# A Nanobody Against Glutaredoxin-1, Side Chain by Side Chain

Let's begin on the surface of glutaredoxin-1 that our nanobody covers. On one side, helices expose a tyrosine, a leucine and nearby glutamines. Beside them runs a strand carrying a glutamate and an isoleucine.

Here is the target: MAQAFVNSKIQPGKVVVFIKPTCPYCRKTQELLSQLPFKQGLLEFVDITAAGNISEIQDYLQQLTGARTVPRVFIGQECIGGCTDLVNMHERGELLTRLKQMGALQ

And here is the starting nanobody: EVQLVESGGGVVQPGGSLRLSCAASGFTFSDNIMYWYRQAAGIERELIASISSRGRTEYVDSVKGRFTISRDNSENTMYLQMNSLRAEDTGLYYCAAYVRRPRPYGVVTITLYWGQGTLVTVSS

Predicted complex (target, then binder):
Amino acid sequence: MAQAFVNSKIQPGKVVVFIKPTCPYCRKTQELLSQLPFKQGLLEFVDITAAGNISEIQDYLQQLTGARTVPRVFIGQECIGGCTDLVNMHERGELLTRLKQMGALQ
Amino acid sequence: EVQLVESGGGVVQPGGSLRLSCAASGFTFSDNIMYWYRQAAGIERELIASISSRGRTEYVDSVKGRFTISRDNSENTMYLQMNSLRAEDTGLYYCAAYVRRPRPYGVVTITLYWGQGTLVTVSS
């Protein structure tokens, strides 16, 4: 069940990004987030190609977030969008502020 | 301000039926996906059914054909009709909602809210 898979990954206090390994925007997102000093276990990249039915997962992400594209970025229980949204959030200084507030960084 | 209140739980014999209700307030019910989760003793909550804003339903295999999720947008209420109940269906049943809120810069925030749960006991 795609809903059960996706919902099980979304957790308070954790950053979770749904990705496809071959997607350039997913790689850009991974590079940005991996440079930040996350506490161990509080950053996870979820490869939706490894989970079986990719199309059902993306259809559910569309229903849940308004977009089916990857990367799909969750900060805690809130979806902030995709790669462009994350980059813009970072450029505004809001990403580091939000991550510090939730206790996700060392 | 978001509230989800479950009702309709009780004790029933195997093969029996129950109908659960979830009354929702504090958000636009008709715009949001609604969920039923179940938690047996000593086990994590599991998603068992979902219903989209447009009425599309999904179920886990263990309840397919026995449980029916539905919604009444005019009453801000979601339901779970549970038929052919089995002992393994015993547990706390929670309704949940992802509430979508617009934010500056075109971002949509999605927050998960839970009800308090209603107990279903299936025993002879």
């Amino acid at each position: 069940m795609a809903q059960a898979f996706v919902n099980s990954k979304i957790q308070p206090g954790k950053v979770v990004v749904f990705i496809k390994p071959t997607c350039p925007y997913c790689r850009k997102t991974q590079e940005l987030l991996s440079q930040l000093p996350f506490k161990q276990g509080l950053l996870e990249f979820v490869d939706i190609t490894a989970a079986g039915n990719i199309s059902e997962i993306q259809d559910y992400l569309q229903q849940l977030t308004g977009a089916r594209t990857v990367p799909r970025v969750f900060i805690g229980q809130e979806c902030i969008g995709g790669c462009t949204d994350l980059v813009n959030m970072h450029e505004r200084g809001e990403l580091l502020t939000r991550l510090k507030q939730m206790g996700a960084l060392q | 301000e978001v509230q989800l209140v479950e009702s309709g739980g009780g004790v029933v014999q195997p093969g029996g039926s129950l109908r659960l209700s979830c009354a929702a307030s504090g958000f636009t019910f008709s715009d949001n996906i609604m969920y039923w989760y179940r938690q047996a003793a000593g086990i994590e909550r599991e998603l068992i059914a979902s219903i989209s804003s447009r009425g599309r339903t999904e179920y886990v295999d263990s309840v397919k054909g026995r449980f029916t999720i539905s919604r009444d947008n005019s009453e801000n209420t979601m339901y779970l009709q549970m038929n052919s109940l089995r002992a393994e269906d015993t547990g706390l049943y929670y309704c949940a909602a992802y509430v979508r809120r617009p934010r500056p810069y075109g971002v949509v925030t999605i927050t998960l809210y839970w009800g308090q749960g209603t107990l279903v006991t299936v025993s002879s």

Every structure and binding effect we discuss is computed rather than measured. Numbering is sequential along each chain, with no antibody scheme applied. Substitutions are always in the binder, and each trial builds on, and is compared with, the best design so far.

## CDR1 and CDR3 across the helices and strand

We start with Ile33→Val + Val108→Thr. In CDR1, Ile33 rests against target Tyr60 and Gln63, while Val108 in CDR3 grazes target Cys79. Predicted binding under this pair is greatly impaired, and no reliable pose emerges. Valine may be too short to reach the helix, though the polar threonine could also contribute.

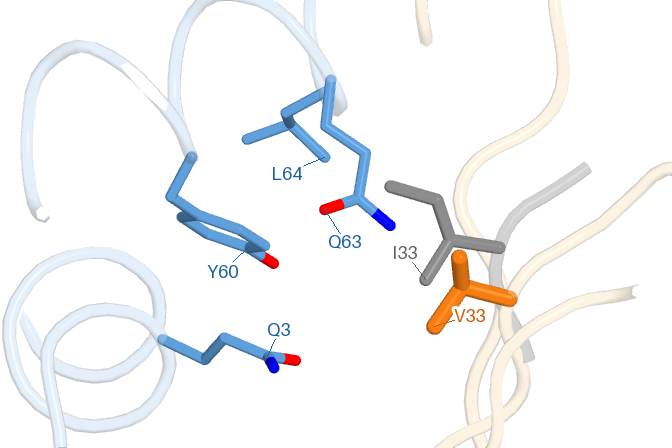
Ile33→Val beside target Tyr60, Gln63 and Leu64, with the old side chain gray, the new one orange and target residues blue. In every panel, a dashed line is a polar contact in that particular model; some don't hold up in repeat predictions, and the text doesn't count them.

Next comes Tyr35→His + Tyr59→Arg. Tyr35 in CDR1 hydrogen-bonds to target Tyr60, and Tyr59 in CDR2 brushes target Met1. The pair leaves modelled binding about unchanged and is not kept. His35 now packs against that tyrosine, Arg59 finds no steady partner, and binder Ser50 loses its hydrogen bond to target Gln3. A smaller aromatic ring seems tolerable at 35.

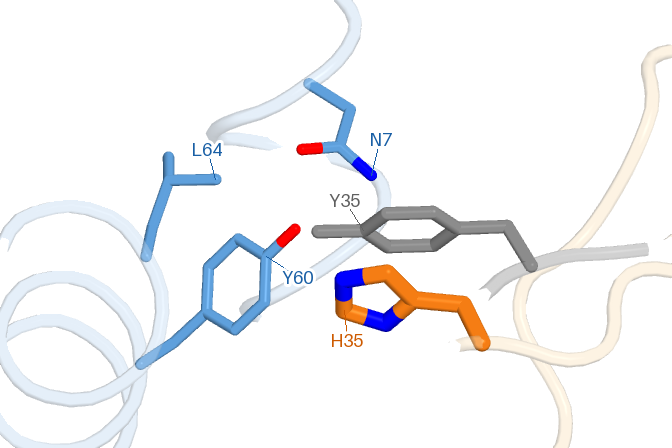
Tyr35→His with target Asn7, Tyr60 and Leu64.

Now take Arg54→Phe + Ile110→Phe. Arg54 in CDR2 has no lasting target contact, whereas Ile110 in CDR3 sits against target Leu64 and Thr65. For this variant, predicted affinity declines sharply, and the pose is uncertain. I suspect position 110, where a rigid ring could crowd the helix.

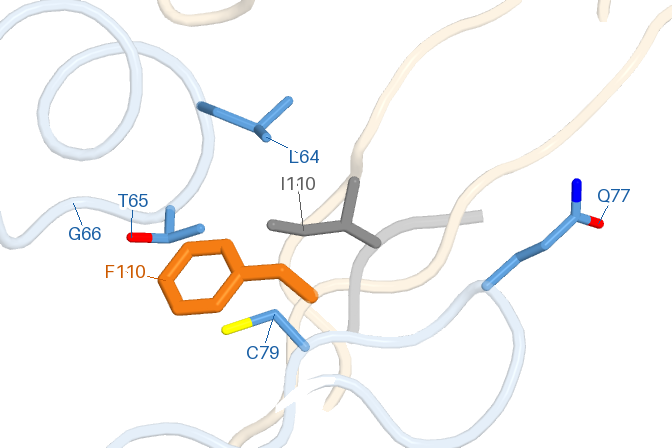
Ile110→Phe among target Leu64, Thr65, Gln77 and Cys79.

Ile33→Met + Val107→Thr changes the isoleucine on target Tyr60 and Gln63, and a CDR3 valine on target Ile80. This is expected to make the nanobody a looser binder. Without a dependable pose, we can only infer that flexible methionine or polar threonine suits these nonpolar contacts less well.

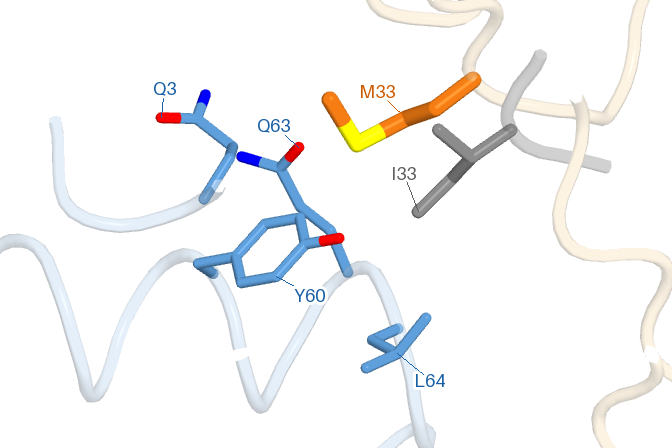
Ile33→Met near target Tyr60, Gln63 and Leu64.

What about Ile33→Thr + Tyr98→Leu? Alongside the same isoleucine, we change a CDR3 tyrosine lying against target Asn7 and Leu64. Computed binding is severely impaired, with no convincing placement. Both side chains shrink, which plausibly leaves the helical patch poorly covered.

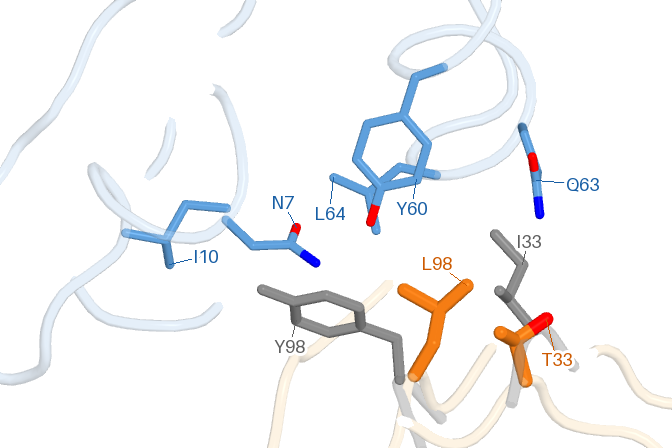
Ile33→Thr and Tyr98→Leu with target Asn7, Tyr60, Gln63 and Leu64.

Thr109→Lys + Ile110→Tyr alters CDR3 neighbors, the first touching target Glu78, the second target Leu64 and Thr65. The pair greatly weakens predicted binding, leaving the pose unresolved. Lysine ought to complement glutamate, so the bulky tyrosine is the likelier cause, though this trial cannot separate them.

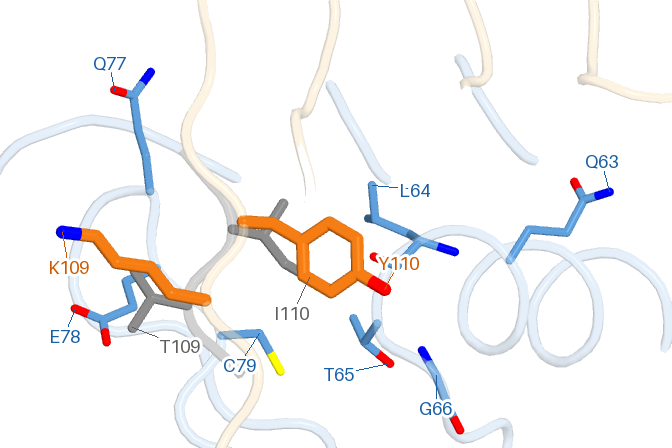
Thr109→Lys and Ile110→Tyr beside target Leu64, Thr65 and Glu78.

With Tyr35→Arg + Val108→Leu, we replace the hydrogen-bond partner of target Tyr60 and the valine skimming target Cys79. Predicted affinity falls steeply, and no trustworthy complex appears. Putting a charge where a ring meets the target's tyrosine may be costly, as may leucine's different shape.

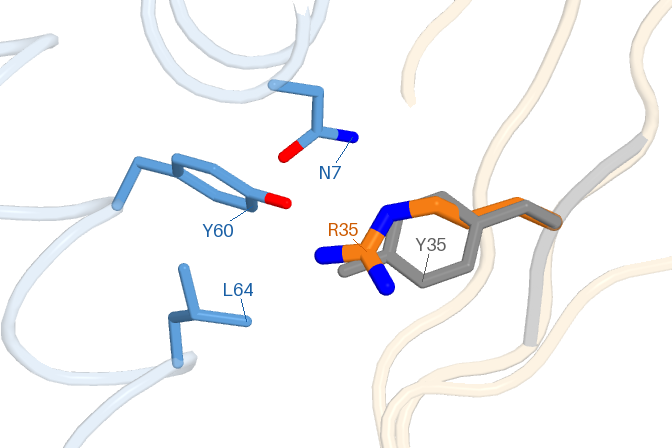
Tyr35→Arg laid onto the earlier design's pose, with target Asn7, Tyr60 and Leu64.

## CDR3 and the surface around the strand

Consider Tyr105→Gln + Thr109→Arg, both in CDR3. Tyr105 leans on target Arg92, and Thr109 on target Glu78. The pair is predicted to make a tighter binder, and it becomes the best design so far. Gln105 hydrogen-bonds to target Arg92, while Arg109 packs against target Glu78 and forms a salt bridge with it. Charge pairing is an attractive explanation, but either substitution could contribute.

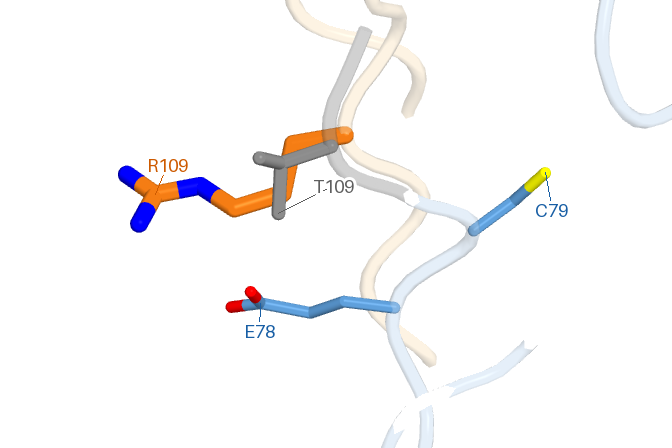
Thr109→Arg with target Glu78 and Cys79.

From there we try Arg103→Thr + Val107→Ala. Arg103 in CDR3 just reaches target Glu78, and Val107 covers target Ile80. Modelled binding under these substitutions is impaired. Thr103 still grazes the glutamate and Ala107 touches both target residues, but the binder's Gln105 hydrogen bond and Arg109 salt bridge disappear. Smaller side chains may let the loop settle differently.

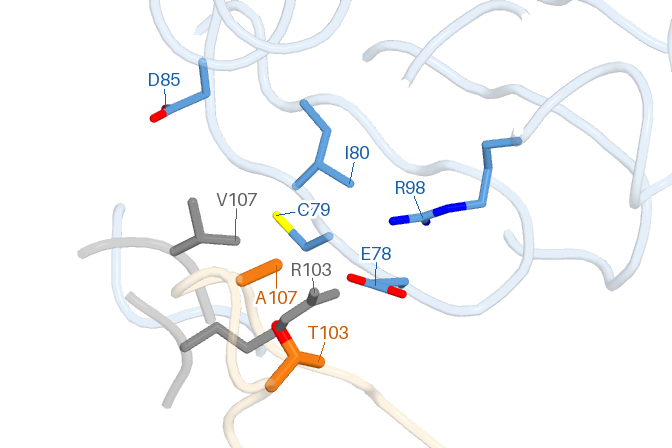
Arg103→Thr and Val107→Ala near target Glu78, Cys79 and Ile80.

Ile33→Val + Arg109→Thr shortens the residue facing target Tyr60 and replaces the salt-bridge partner of target Glu78. This strongly weakens computed binding, and no clear pose remains. Threonine cannot supply the charge, and valine may again underfill the helical contact.

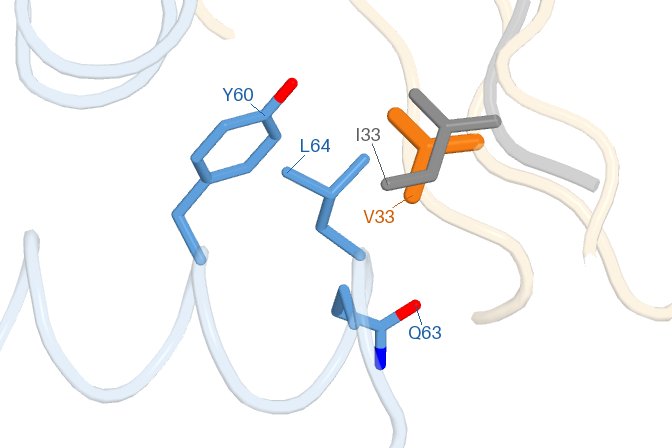
Ile33→Val facing target Tyr60, Gln63 and Leu64.

Arg109→Tyr + Ile110→Tyr puts rings in place of the arginine paired with target Glu78 and the isoleucine on target Leu64. For this variant, expected affinity drops a long way. The pose is unreliable, but lost charge pairing and crowding are both reasonable guesses.

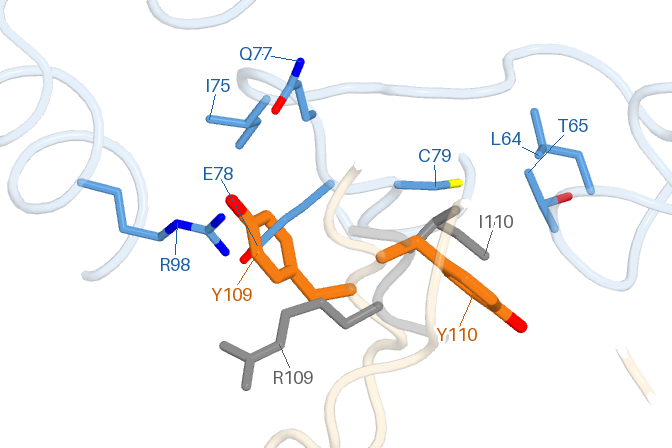
Arg109→Tyr and Ile110→Tyr laid onto the earlier design's pose, with target Leu64, Gln77 and Glu78.

Then we have Ser50→Val + Arg100→Tyr. Ser50 in CDR2 now only brushes target Gln3, and Arg100 in CDR3 hydrogen-bonds to the backbone of target Gln63. The prediction is a far looser binder, with no settled placement. Lost polar contacts or awkward new bulk could be responsible.

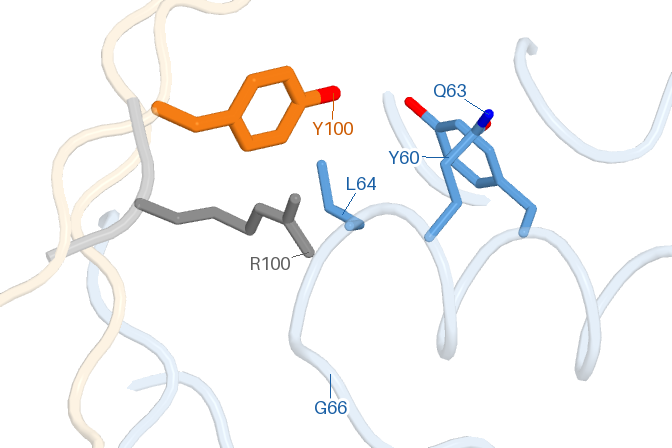
Arg100→Tyr beside target Tyr60, Gln63, Leu64 and Gly66.

Now for Gln105→Tyr + Val108→Ile. Gln105 hydrogen-bonds to target Arg92, and Val108 lightly touches target Thr65 and Cys79. Predicted binding is improved, and we carry both substitutions forward. Tyr105 again lies against that arginine, and Ile108 makes a backbone-to-backbone hydrogen bond with target Cys79. Over in CDR2, Arg56 gains a salt bridge to target Asp59. Valine has the same backbone groups as isoleucine, so the effect is probably indirect, through how the loop seats.

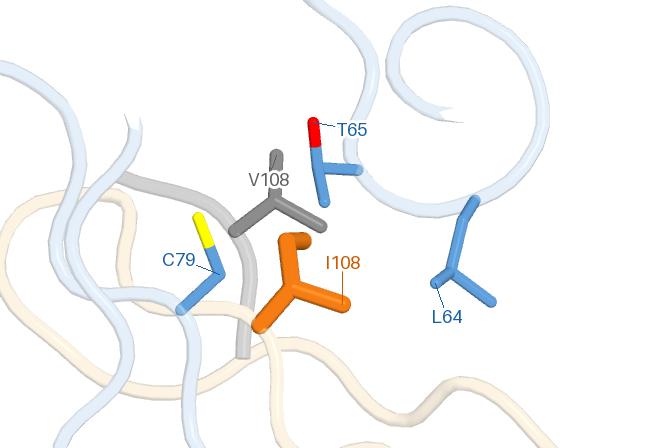
Val108→Ile with target Leu64, Thr65 and Cys79.

## The center and rim of the interface

Tyr105→Met + Ile110→Val changes the ring on target Arg92 and the isoleucine on target Leu64, whose backbone now hydrogen-bonds to that of target Gln77. The pair weakens modelled binding. Met105 merely grazes target Asp85, and Val110 keeps the leucine contact without the backbone bond. The binder also loses its Arg56 salt bridge and Glu58's contact with target Gln3, suggesting a shift across the interface.

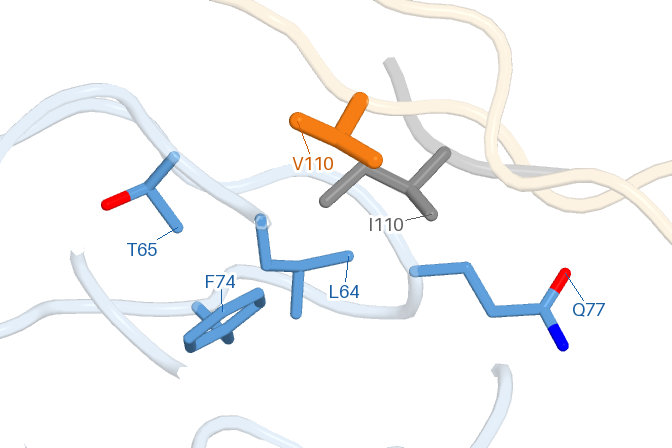
Ile110→Val among target Leu64, Thr65, Phe74 and Gln77.

In Tyr98→Leu + Ile108→Thr, the outgoing tyrosine spans target Asn7 and Leu64, and the isoleucine pairs with the backbone of target Cys79. Computed affinity declines. Thr108 retains the backbone bond, but Leu98 reaches only the leucine, and the binder's Arg56 salt bridge goes. Reduced nonpolar bulk at either position may explain this.

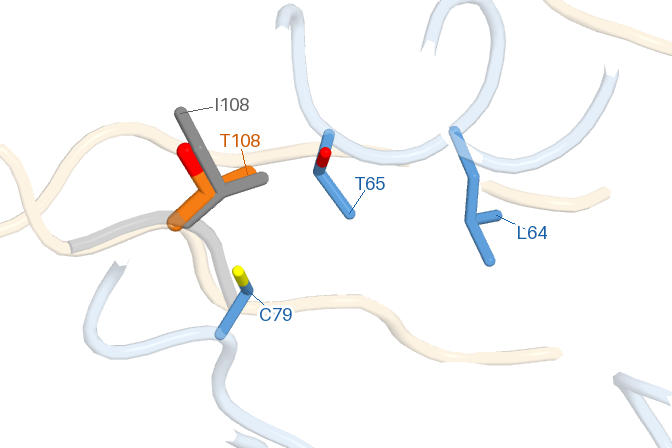
Ile108→Thr near target Leu64, Thr65 and Cys79.

Tyr98→Phe + Ile110→Tyr changes two residues that share target Leu64, removing a hydroxyl from one and enlarging the other. This is expected to make a much looser binder, and the pose is indeterminate. Every variant with a ring at 110 has fared badly, which points to limited room, although that substitution never comes alone.

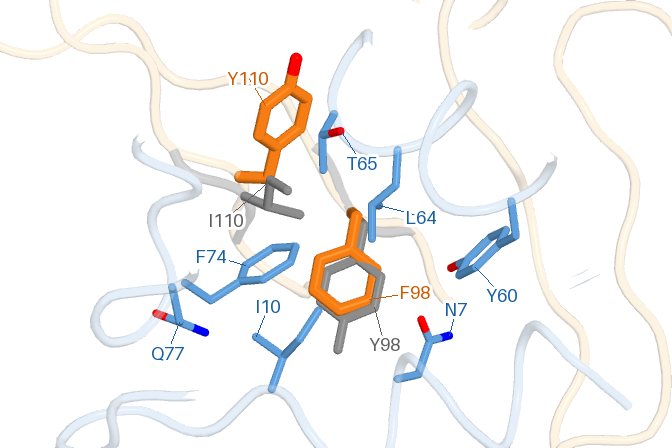
Tyr98→Phe and Ile110→Tyr laid onto the earlier design's pose, with target Asn7, Leu64, Thr65 and Gln77.

Turn to CDR2 and Glu58→Tyr + Tyr59→Phe. Glu58 rests on target Gln3, and Tyr59 skims target Met1. Binding under this pair is predicted to be impaired. Tyr58 hydrogen-bonds to the backbone of target Met1, Phe59 has no stable contact, and the binder's Arg56 salt bridge is lost. The new bond apparently does not repay what is given up.

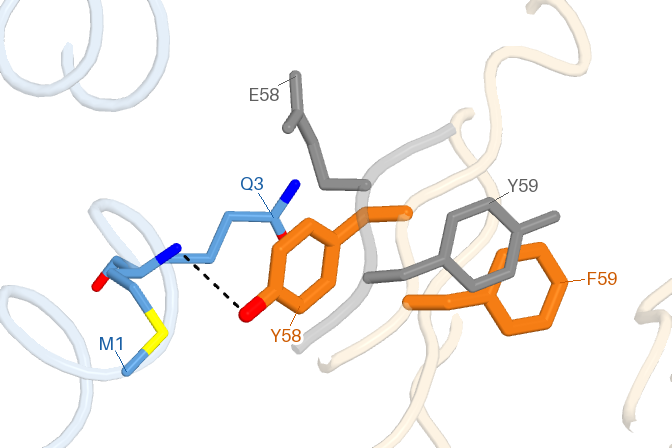
Glu58→Tyr and Tyr59→Phe with target Met1 and Gln3.

Ile33→Thr + Tyr105→Leu replaces the isoleucine on target Tyr60 and the ring on target Arg92. It weakens predicted binding drastically, leaving no credible pose. Together with the earlier variants, this suggests that position 33 needs isoleucine's size and shape, though Leu105 may share the blame.

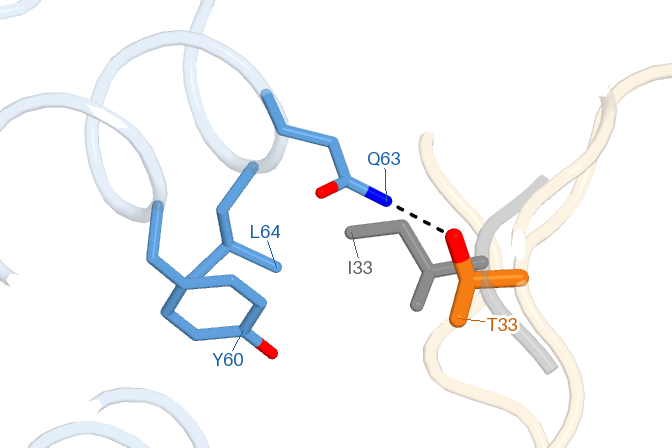
Ile33→Thr beside target Tyr60, Gln63 and Leu64.

Now consider Arg100→Ser + Ile110→Leu. At this point Arg100 only grazes target Gln63, Leu64 and Gly66, while Ile110 contacts target Leu64 and the backbone of target Gln77. For this variant, predicted affinity improves, and we keep both substitutions. Leu110 preserves both interactions, Ser100 has no steady partner, and binder Ser50 loses a hydrogen bond to target Gln3. These contacts do not explain the gain.

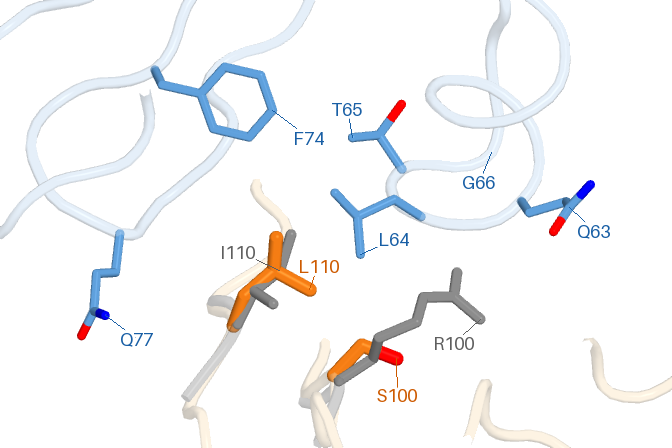
Arg100→Ser and Ile110→Leu with target Gln63, Leu64, Gly66 and Gln77.

## The whole interface

That variant is the best overall, and it is predicted to bind far better than the start, with a confidently modelled interface. It carries Arg100→Ser + Val108→Ile + Thr109→Arg + Ile110→Leu, with position 105 back at tyrosine.

Here is its sequence: EVQLVESGGGVVQPGGSLRLSCAASGFTFSDNIMYWYRQAAGIERELIASISSRGRTEYVDSVKGRFTISRDNSENTMYLQMNSLRAEDTGLYYCAAYVSRPRPYGVIRLTLYWGQGTLVTVSS

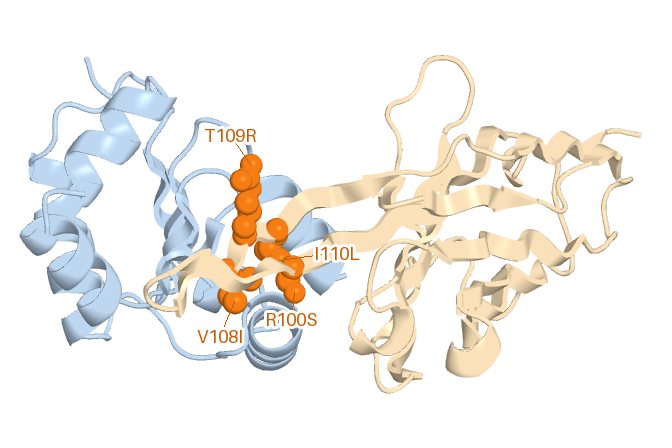
The final complex, with the target pale blue, the binder pale orange and side chains that differ from the start as orange spheres.

So what does this target want? Because the substitutions come in pairs, each single-position preference is an inference. Over the target's helical patch around Tyr60 and Leu64, the predictions favor closely fitted nonpolar surfaces from the binder: isoleucine at 33, a ring at 35, tyrosine at 98, and leucine or isoleucine at 110.

Along the strand, they favor Val107 against target Ile80, isoleucine at 108, and backbone hydrogen bonds from binder positions 108 and 110 to target Cys79 and Gln77. Arginine suits position 109 beside target Glu78, although the final model shows packing there without the earlier salt bridge. At the rim, binder Tyr105 meets target Arg92, binder Arg56 pairs with target Asp59, and binder Leu47 and Glu58 cover the target's N-terminus. Position 100 can be small.

The predictions argue against rings at 100 or 110, arginine at 35, and smaller side chains at 33, 98, 107 or 110. They also reward checking the whole interface, because a substitution in one loop can come with a lost contact in another.